# Nanobody variants against the S4 RNA-binding domain of Bacillus licheniformis tyrosine–tRNA ligase 1

Target S4 domain: LPLVEILVQSKLSPSKRQAREDITNGAVYVNGERRTDVADVLTADDRIEGQFTVIRRGKKKYFLLTY

Starting nanobody (VHH): QLQLQESGPGLVKPSETLSLTCTVSGGSDSIRPYIWSWIRQPPGKGLEWIGHIIAAVVTDYNPSLENRVTISVDTSKNQFSLKLSSVTAADTAVYYCARSPINGGDPDDYDYRGQGTLVTVSS

Backbone model:
């Protein structure tokens, strides 16, 4: 699932346009690691214990993906 | 009812490491789907956020403290811990552990907080 789609579906970003800007501006973190590639896609390597991925936008907006 | 309880030494000598544990009991949920925070209140001052740990693995710390702070989780004991190294008298405070929902907005809006434990740094 593309990172842009995750940001919109989680409501961390209000639109795909905003999600791309958030990624490009360095405001998006996956498991504490900044991601700046708007074409980024989460993989199994992004799953903590195969079960979780933590997404952050900015300083305070978090979303927990569960699998 | 979920309960948070801080424990650890109430007196720490300057230059040593302050070490506290928060024990989480009474809830049906594990530690993983929440944000777990340490905050403190120095005497006569407001609350200061120390840091938090998310999903038991992802940490974020107050930049003013980050080179001295470690927050960790022991999921088998439903505990999370604070270590603050190289303490001075300025670290004297009441220390609280707290919980926030991950997908519930502001992580600084705690839904549960412990009763607090005073730690005094004194020679």
């Amino acid at each position: 699932l593309p990172l842009v789609e995750i940001l919109v579906q989680s409501k961390l970003s209000p639109s795909k346009r905003q999600a791309r800007e958030d990624i490009t501006n360095g405001a998006v973190y996956v498991n504490g690691e900044r991601r700046t590639d708007v074409a980024d896609v989460l993989t199994a390597d992004d799953r903590i214990e195969g079960q979780f991925t933590v997404i952050r936008r900015g300083k305070k907006k978090y979303f927990l993906l569960t699998y | 009812q979920l309960q948070l309880q801080e424990s650890g030494p109430g007196l720490v000598k300057p230059s040593e490491t302050l070490s506290l544990t928060c024990t989480v009991s009474g809830g049906s949920d594990s530690i993983r789907p929440y944000i777990w925070s340490w905050i403190r209140q120095p005497p006569g001052k407001g609350l200061e956020w120390i840091g938090h740990i998310i999903a038991a693995v992802v940490t974020d710390y107050n930049p003013s403290l980050e080179n001295r702070v470690t927050i960790s989780v022991d999921t088998s004991k439903n505990q999370f811990s604070l270590k603050l190294s190289s303490v001075t008298a300025a670290d004297t405070a009441v220390y609280y552990c707290a919980r926030s929902p991950i997908n519930g907005g502001d992580p600084d809006d705690y839904d549960y907080r412990g009763q607090g434990t005073l730690v005094t740094v004194s020679s």

The site lay across the target's strands, where Phe52, Val54, Tyr62, Phe63 and Leu64 formed a largely nonpolar surface, flanked by loops bearing Asn31, Ile48, Glu49 and Lys60. The nanobody approached it with all three CDRs. Numbering is sequential along each chain and follows no antibody scheme.

All structures and binding outcomes here were computed rather than measured. Each step was made on, and compared with, the best design so far, called the template.

## 1. Asn103Gln and Pro107Val

Together, Asn103Gln and Pro107Val in CDR3 were predicted to be harmless, with no clear gain, so the template stayed as it was. Glutamine, an amide like asparagine, kept both the contact with target Phe63 and the hydrogen bond to the backbone of target Leu64. Val107 still lay against target Lys60, added a main-chain hydrogen bond to it and reached target Tyr62. Binder Asp106 gained contact with target Lys60 and a salt bridge to target Lys61, but these additions did not move the ranking.

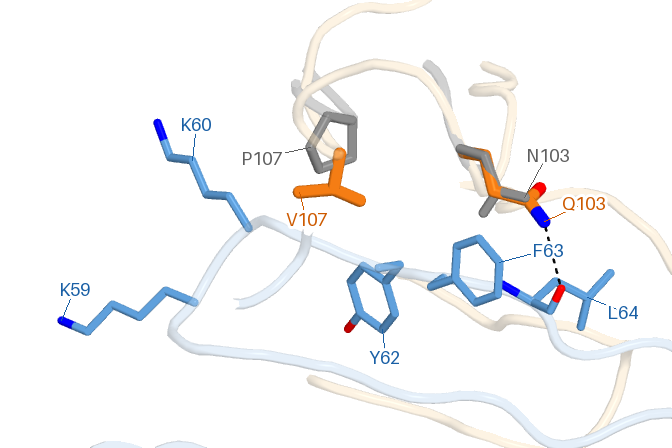
Asn103Gln and Pro107Val, with old side chains in gray, new ones in orange, and target Lys60, Tyr62, Phe63 and Leu64 in blue. In every panel, a dashed line is a polar contact in that particular model; the description keeps to bonds found in a majority of the models.

## 2. Pro33Ile

Pro33Ile in CDR1 came out ahead in the prediction and entered the template. Proline had only grazed target Leu64, whereas isoleucine rested against both Leu64 and Phe52 of the target. The longer, branched side chain probably helped by covering nonpolar surface beyond the reach of the proline ring.

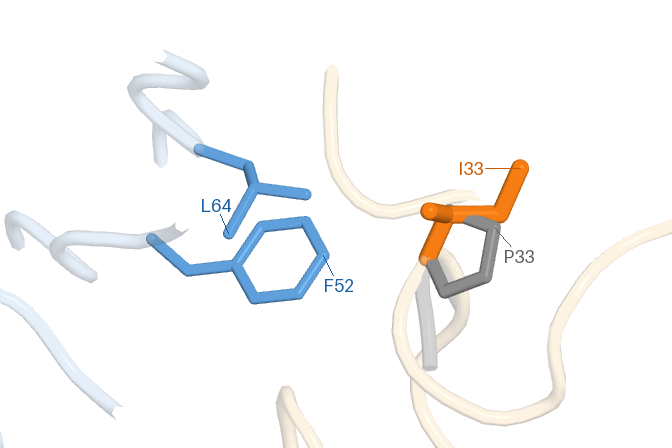
Pro33Ile beside target Phe52 and Leu64.

## 3. Asn103Val and Asp106Glu

The CDR3 pair Asn103Val and Asp106Glu was disfavored by the calculation and dropped. Valine made no lasting contact, giving up target Phe63 and the hydrogen bond to target Leu64, and binder Ile33 also lost touch with that leucine. The salt bridge from position 106 moved from target Lys60 to Lys61. Losing the amide seemed the likelier cost, though neither substitution was isolated.

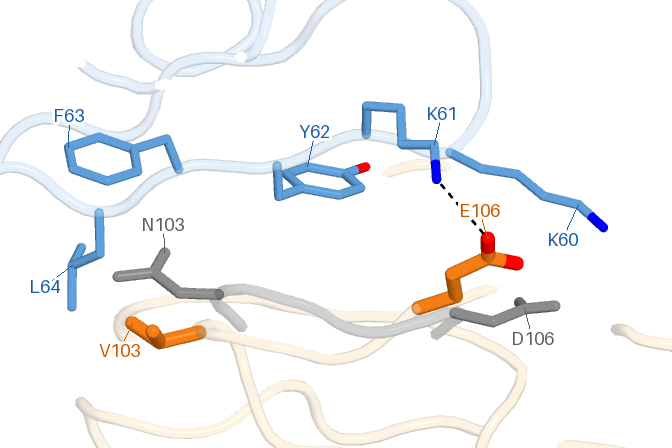
Asn103Val and Asp106Glu along target Lys60 to Leu64.

## 4. Val57Leu and Val58Ile

With Val57Leu and Val58Ile in CDR2, the design ranked lower and was set aside. Each larger side chain kept its target partners, Ile48 for Leu57, and Asn31 and Val54 for Ile58. Elsewhere, binder Arg32 gained packing against target Glu49, while binder Asp106 lost its salt bridge to target Lys60. The contacts at the substituted positions did not explain the result.

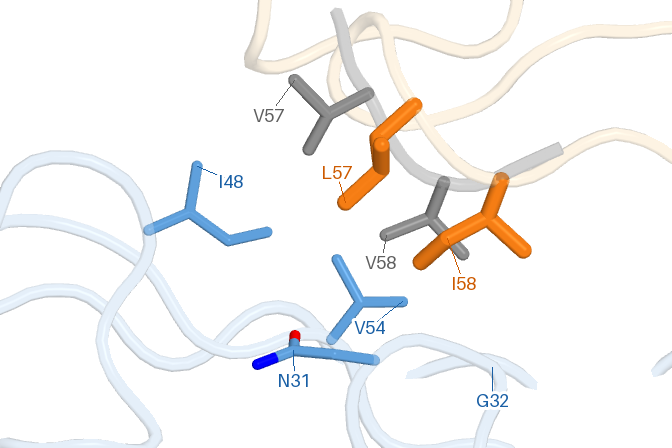
Val57Leu and Val58Ile with target Asn31, Gly32, Ile48 and Val54.

## 5. Ile102Val and Asn103Phe

Combining Ile102Val with Asn103Phe in CDR3 was expected to hurt, and neither was kept. Valine preserved the isoleucine's contacts with target Tyr62, Phe63 and Leu64. Phe103 still met target Phe63, but the hydrogen bond to the target backbone disappeared, suggesting that nonpolar contact alone could not replace it.

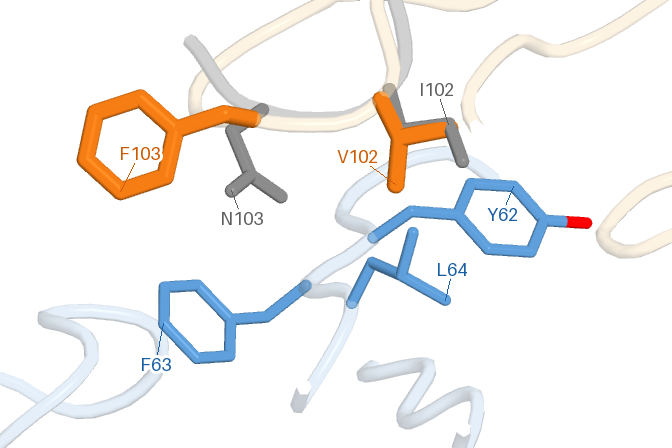
Ile102Val and Asn103Phe beside target Tyr62, Phe63 and Leu64.

## 6. Ile54Asn and Gly105Asp

Ile54Asn in CDR2 with Gly105Asp in CDR3 came out behind the template in the prediction. Asn54 stayed against target Val54 but lost target Tyr62, while position 105 merely traded a glancing contact with target Lys60 for one with Lys61. A polar amide may have suited this nonpolar patch poorly, although replacing a flexible glycine could also have strained CDR3.

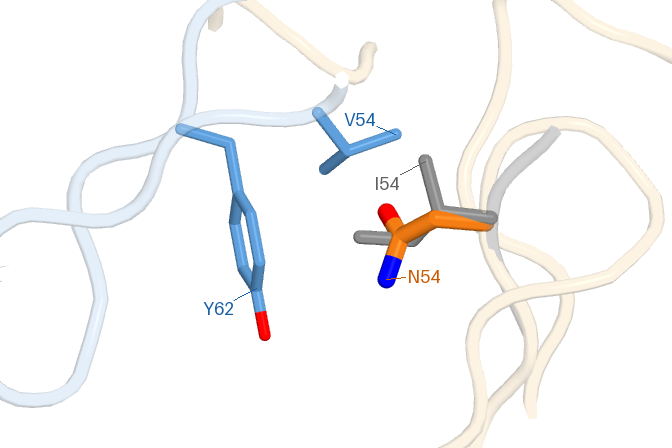
Ile54Asn with target Val54 and Tyr62.

## 7. Ile102Leu and Asp108Gly

Ile102Leu and Asp108Gly, both in CDR3, were jointly predicted to be harmful and were discarded. In the template, Ile102 lay across target Tyr62, Phe63 and Leu64, and Asp108 paired with target Lys60. The variant could not be placed reliably, so its contacts were unknown, but glycine has no charged side chain to sustain that salt bridge.

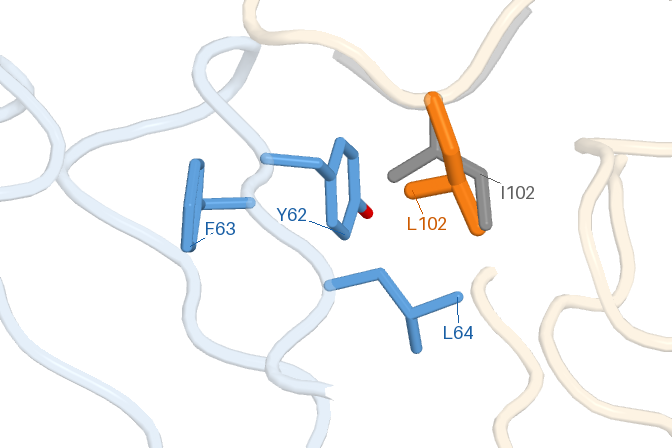
Ile102Leu near target Tyr62, Phe63 and Leu64.

## 8. Val58Lys and Asn103Ile

The variant carrying Val58Lys in CDR2 and Asn103Ile in CDR3 ranked far lower than the template. Its position on the target was uncertain, leaving only chemical inference. Lysine brought a long, charged chain where valine had nestled against target Asn31 and Val54, and isoleucine removed the amide beside the backbone of target Leu64. Either could have been costly.

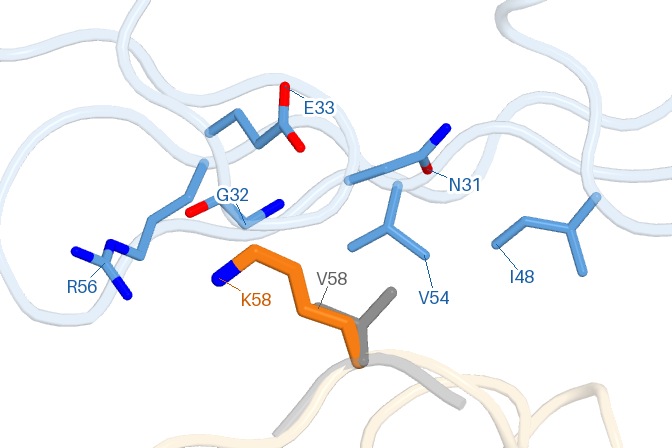
Val58Lys, laid onto the earlier design's pose, with target Asn31, Glu33, Ile48, Val54 and Arg56.

## 9. His52Phe and Asn103Tyr

His52Phe in CDR2, paired with Asn103Tyr in CDR3, was disfavored by the calculation and not retained. Binder His52 had leaned on target Tyr62 and hydrogen-bonded to it, a bond that a phenyl ring cannot reproduce. Tyrosine put a bulky ring in place of the small amide at 103. Both polar links may have suffered, but no dependable model of the complex emerged.

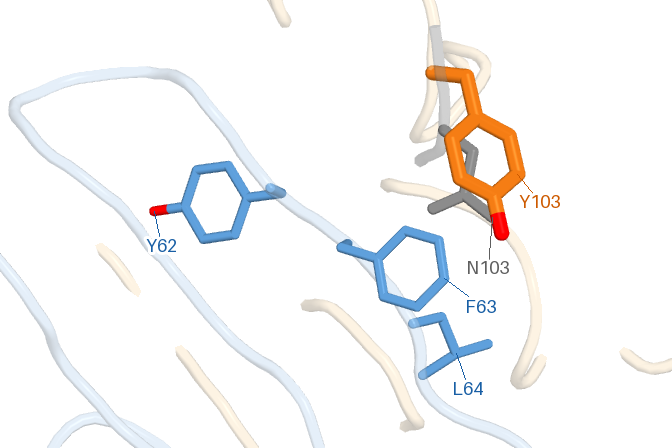
Asn103Tyr beside target Tyr62, Phe63 and Leu64.

## 10. Asn103Phe

Asn103Phe on its own ranked lower, leaving the template unchanged. This showed that the substitution was unfavorable even without Ile102Val, its companion in step 5. The modelled complex was too uncertain to read, but the result fitted a need for a side chain that could hydrogen-bond to the backbone of target Leu64.

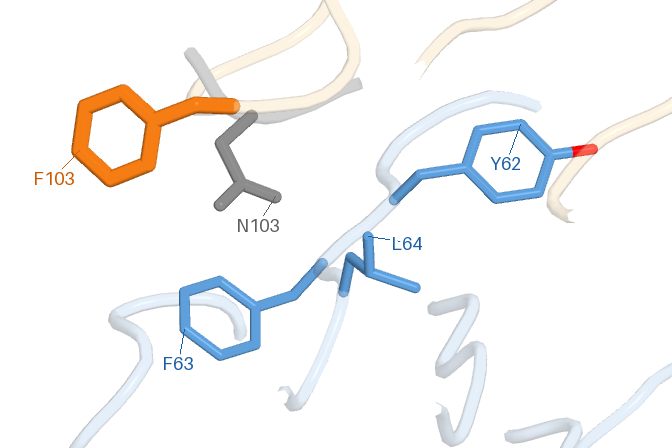
Asn103Phe with target Tyr62, Phe63 and Leu64.

## 11. Asn103Tyr and Asp108Trp

Asn103Tyr with Asp108Trp came out far behind in the prediction and was rejected. Large aromatics replaced both the CDR3 amide facing target Leu64 and a carboxylate paired with target Lys60. Added bulk and lost polar pairing were plausible causes, though the variant had no trustworthy placement in which to check them.

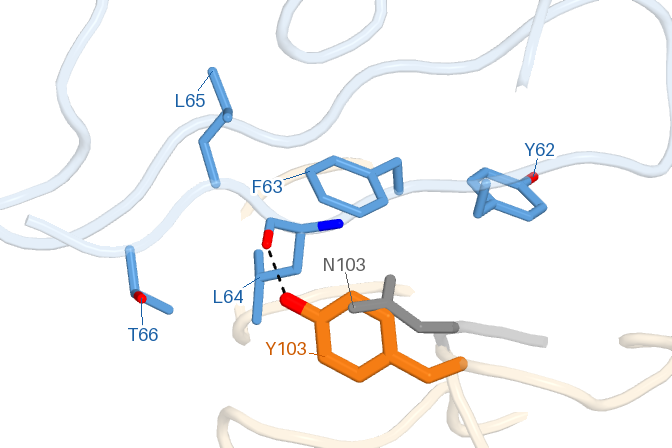
Asn103Tyr along target Tyr62 to Thr66.

## 12. Val57Arg and Ile102Ala

Val57Arg in CDR2 and Ile102Ala in CDR3 were together predicted to be helpful, and both joined the template. Arginine kept the contact with target Ile48. Alanine retained target Leu64 but gave up Tyr62 and Phe63, while binder Ile35 now met target Tyr62 and binder Asp106 lost its salt bridge to target Lys60. A smaller residue at 102 may have let its neighbors settle closer, but the contacts gave no clear explanation, and neither substitution could be credited alone.

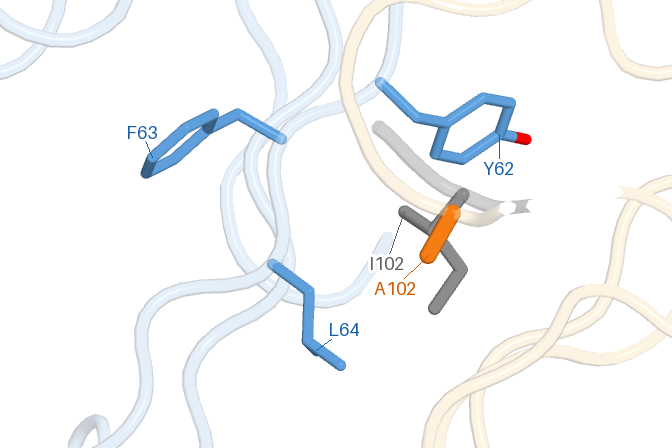
Ile102Ala beside target Tyr62, Phe63 and Leu64.

## 13. Asn103Phe and Gly104Ile

The adjacent CDR3 substitutions Asn103Phe and Gly104Ile were expected to hurt badly and were not kept. Asn103 had lain against target Phe63 and Leu64 and bonded to the latter's backbone, whereas phenylalanine only brushed target Tyr62 and Phe63. Ile104, like glycine, scarcely reached that tyrosine, so its bulk apparently offered nothing in return.

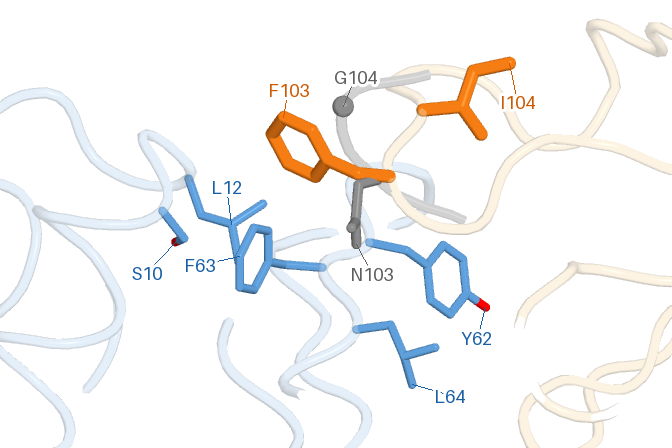
Asn103Phe and Gly104Ile with target Ser10, Leu12, Tyr62, Phe63 and Leu64.

## 14. Arg32Lys and Pro107Met

Arg32Lys in CDR1 with Pro107Met in CDR3 was favored by the calculation, and this variant became the template. Lysine preserved the salt bridge to target Glu49 and the contact with target Phe52. Met107 stayed against target Lys60 and Tyr62 and added a main-chain hydrogen bond to that lysine, perhaps using the backbone NH that proline lacks.

Elsewhere, binder Ala55 met target Phe52, binder Asp60 formed a salt bridge with target Arg56, and binder Asp106 touched target Lys60, while Asn103 lost its packing against target Leu64. Val107 had made the same main-chain bond in step 1 without a net gain, so that bond was probably not the whole explanation.

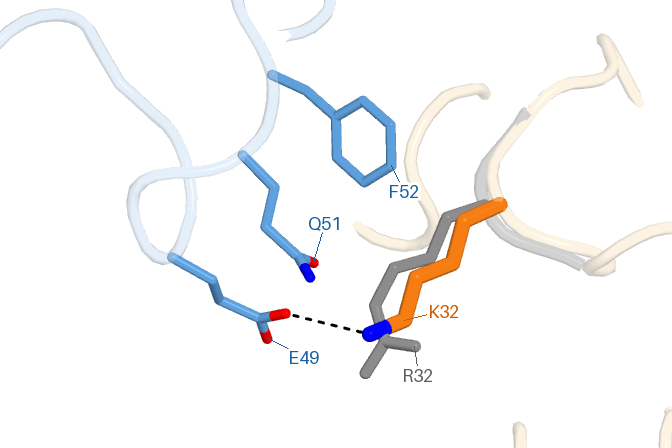
Arg32Lys near target Glu49, Gln51 and Phe52.

## 15. Ala55Leu and Arg57Trp

With Ala55Leu and Arg57Trp in CDR2, the design ranked far lower and was set aside. Ala55 had sat against target Phe52, and Arg57 against target Ile48. Leucine and the rigid indole may have crowded this part of the site, although the predicted arrangement was too doubtful to show it.

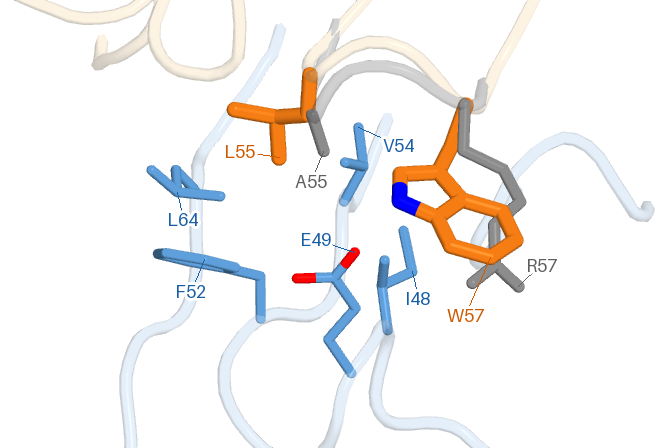
Ala55Leu and Arg57Trp with target Ile48, Glu49, Phe52, Val54 and Leu64.

## 16. Asn103Thr and Gly105Trp

Asn103Thr plus Gly105Trp in CDR3 was predicted to be very harmful, and the template stood. Threonine is polar but may have been too short to bond to the backbone of target Leu64. Tryptophan could also have distorted the loop where glycine had skimmed target Lys60 and Lys61. Without a reliable complex, both ideas remained conjecture.

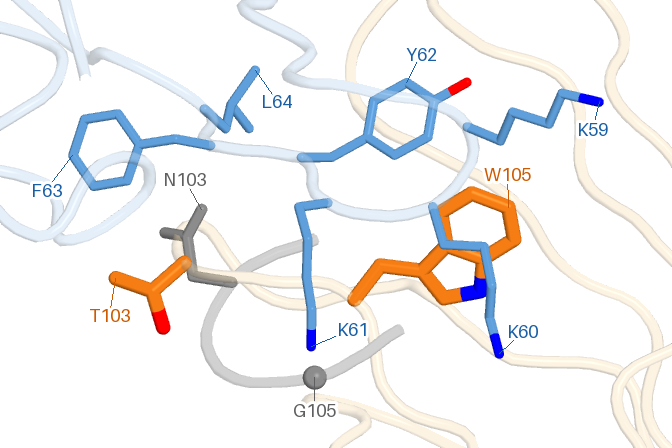
Asn103Thr and Gly105Trp along target Lys59 to Leu64.

## 17. Ile54Val

Ile54Val in CDR2 ranked about level with the template and was not adopted. The shorter side chain lost target Leu64 but kept target Val54 and Tyr62. Set beside step 6, where asparagine lost the tyrosine, this suggested that nonpolar contact with target Val54 and Tyr62 mattered more than the extra reach.

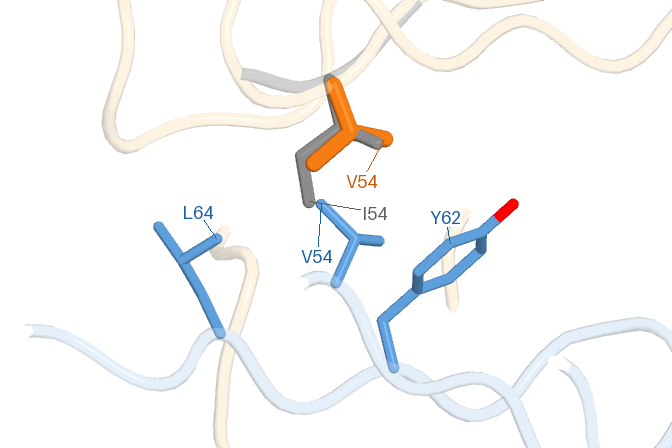
Binder Ile54Val beside target Val54, Tyr62 and Leu64.

## 18. Lys32Arg and Asn103Ser

Lys32Arg in CDR1 and Asn103Ser in CDR3 were strongly disfavored by the calculation as a pair, and were dropped. No contacts could be assigned with confidence. Arginine had paired with target Glu49 in earlier templates, so suspicion fell mainly on serine, whose short side chain may not have reached the backbone of target Leu64.

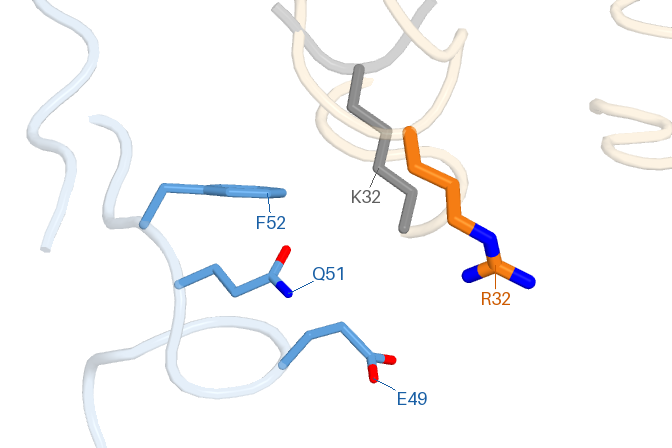
Lys32Arg with target Glu49, Gln51 and Phe52.

## 19. Lys32Arg and Asn103Arg

Lys32Arg, this time with Asn103Arg, came out far behind the template in the prediction. Arg32 kept the salt bridge to target Glu49 but left target Phe52. Arg103 only grazed target Phe63 and Leu64, without the backbone hydrogen bond. Binder Ile33 lost target Leu64, and binder His52 lost target Tyr62. New contacts from binder Ala55, Val58 and Pro101 to target Ile48, Gly32 and Tyr62, respectively, suggested that the nanobody had shifted, perhaps to accommodate the long side chain at 103.

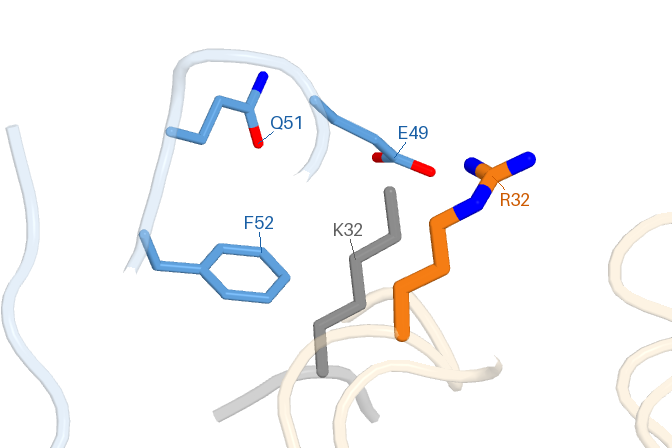
Lys32Arg beside target Glu49, Gln51 and Phe52.

## The best design and what the target wants

The best design was the template from step 14, carrying Arg32Lys, Pro33Ile, Val57Arg, Ile102Ala and Pro107Met. It ranked far higher than the start, and its interface was predicted with confidence.

Final nanobody: QLQLQESGPGLVKPSETLSLTCTVSGGSDSIKIYIWSWIRQPPGKGLEWIGHIIAARVTDYNPSLENRVTISVDTSKNQFSLKLSSVTAADTAVYYCARSPANGGDMDDYDYRGQGTLVTVSS

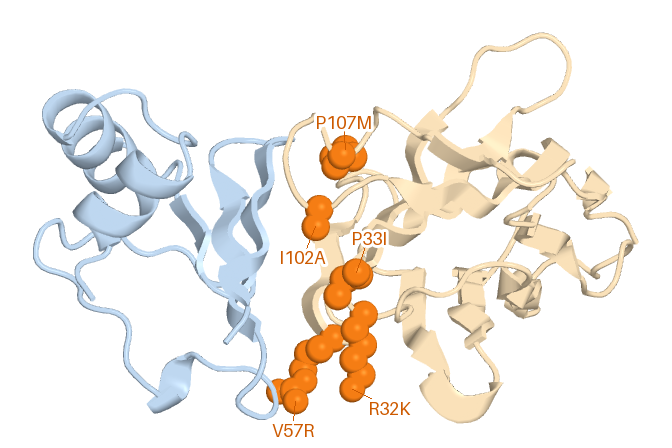
The whole final complex, with the target in pale blue, the binder in pale orange and side chains that differ from the start as orange spheres.

The predictions favored modest nonpolar side chains over the target's strands: isoleucine at binder position 33 against target Phe52 and Leu64, the only gain traced to a single substitution, and isoleucine or valine at 54 against target Val54 and Tyr62. Binder Ile35, Ala55, Val58 and Ala102 completed this surface, with His52 hydrogen-bonded to target Tyr62 and Arg57 against target Ile48.

At binder position 103 they favored an amide bonded to the backbone of target Leu64. Asparagine served, glutamine appeared tolerated, and every variant with another residue there ranked lower, although only phenylalanine was tested alone.

Around the rim, the favored design matched charges, with binder Lys32 facing target Glu49, and binder Asp60, Asp106 and Asp108 facing target Arg56, Lys61 and Lys60, respectively. Binder Met107 supplied both packing and a main-chain bond to target Lys60. On the weaker evidence of paired substitutions, the predictions argued against removing the acid at binder position 108, putting phenylalanine at 52 or a polar residue at 54, enlarging 55 or 58, or replacing the glycines at 104 and 105.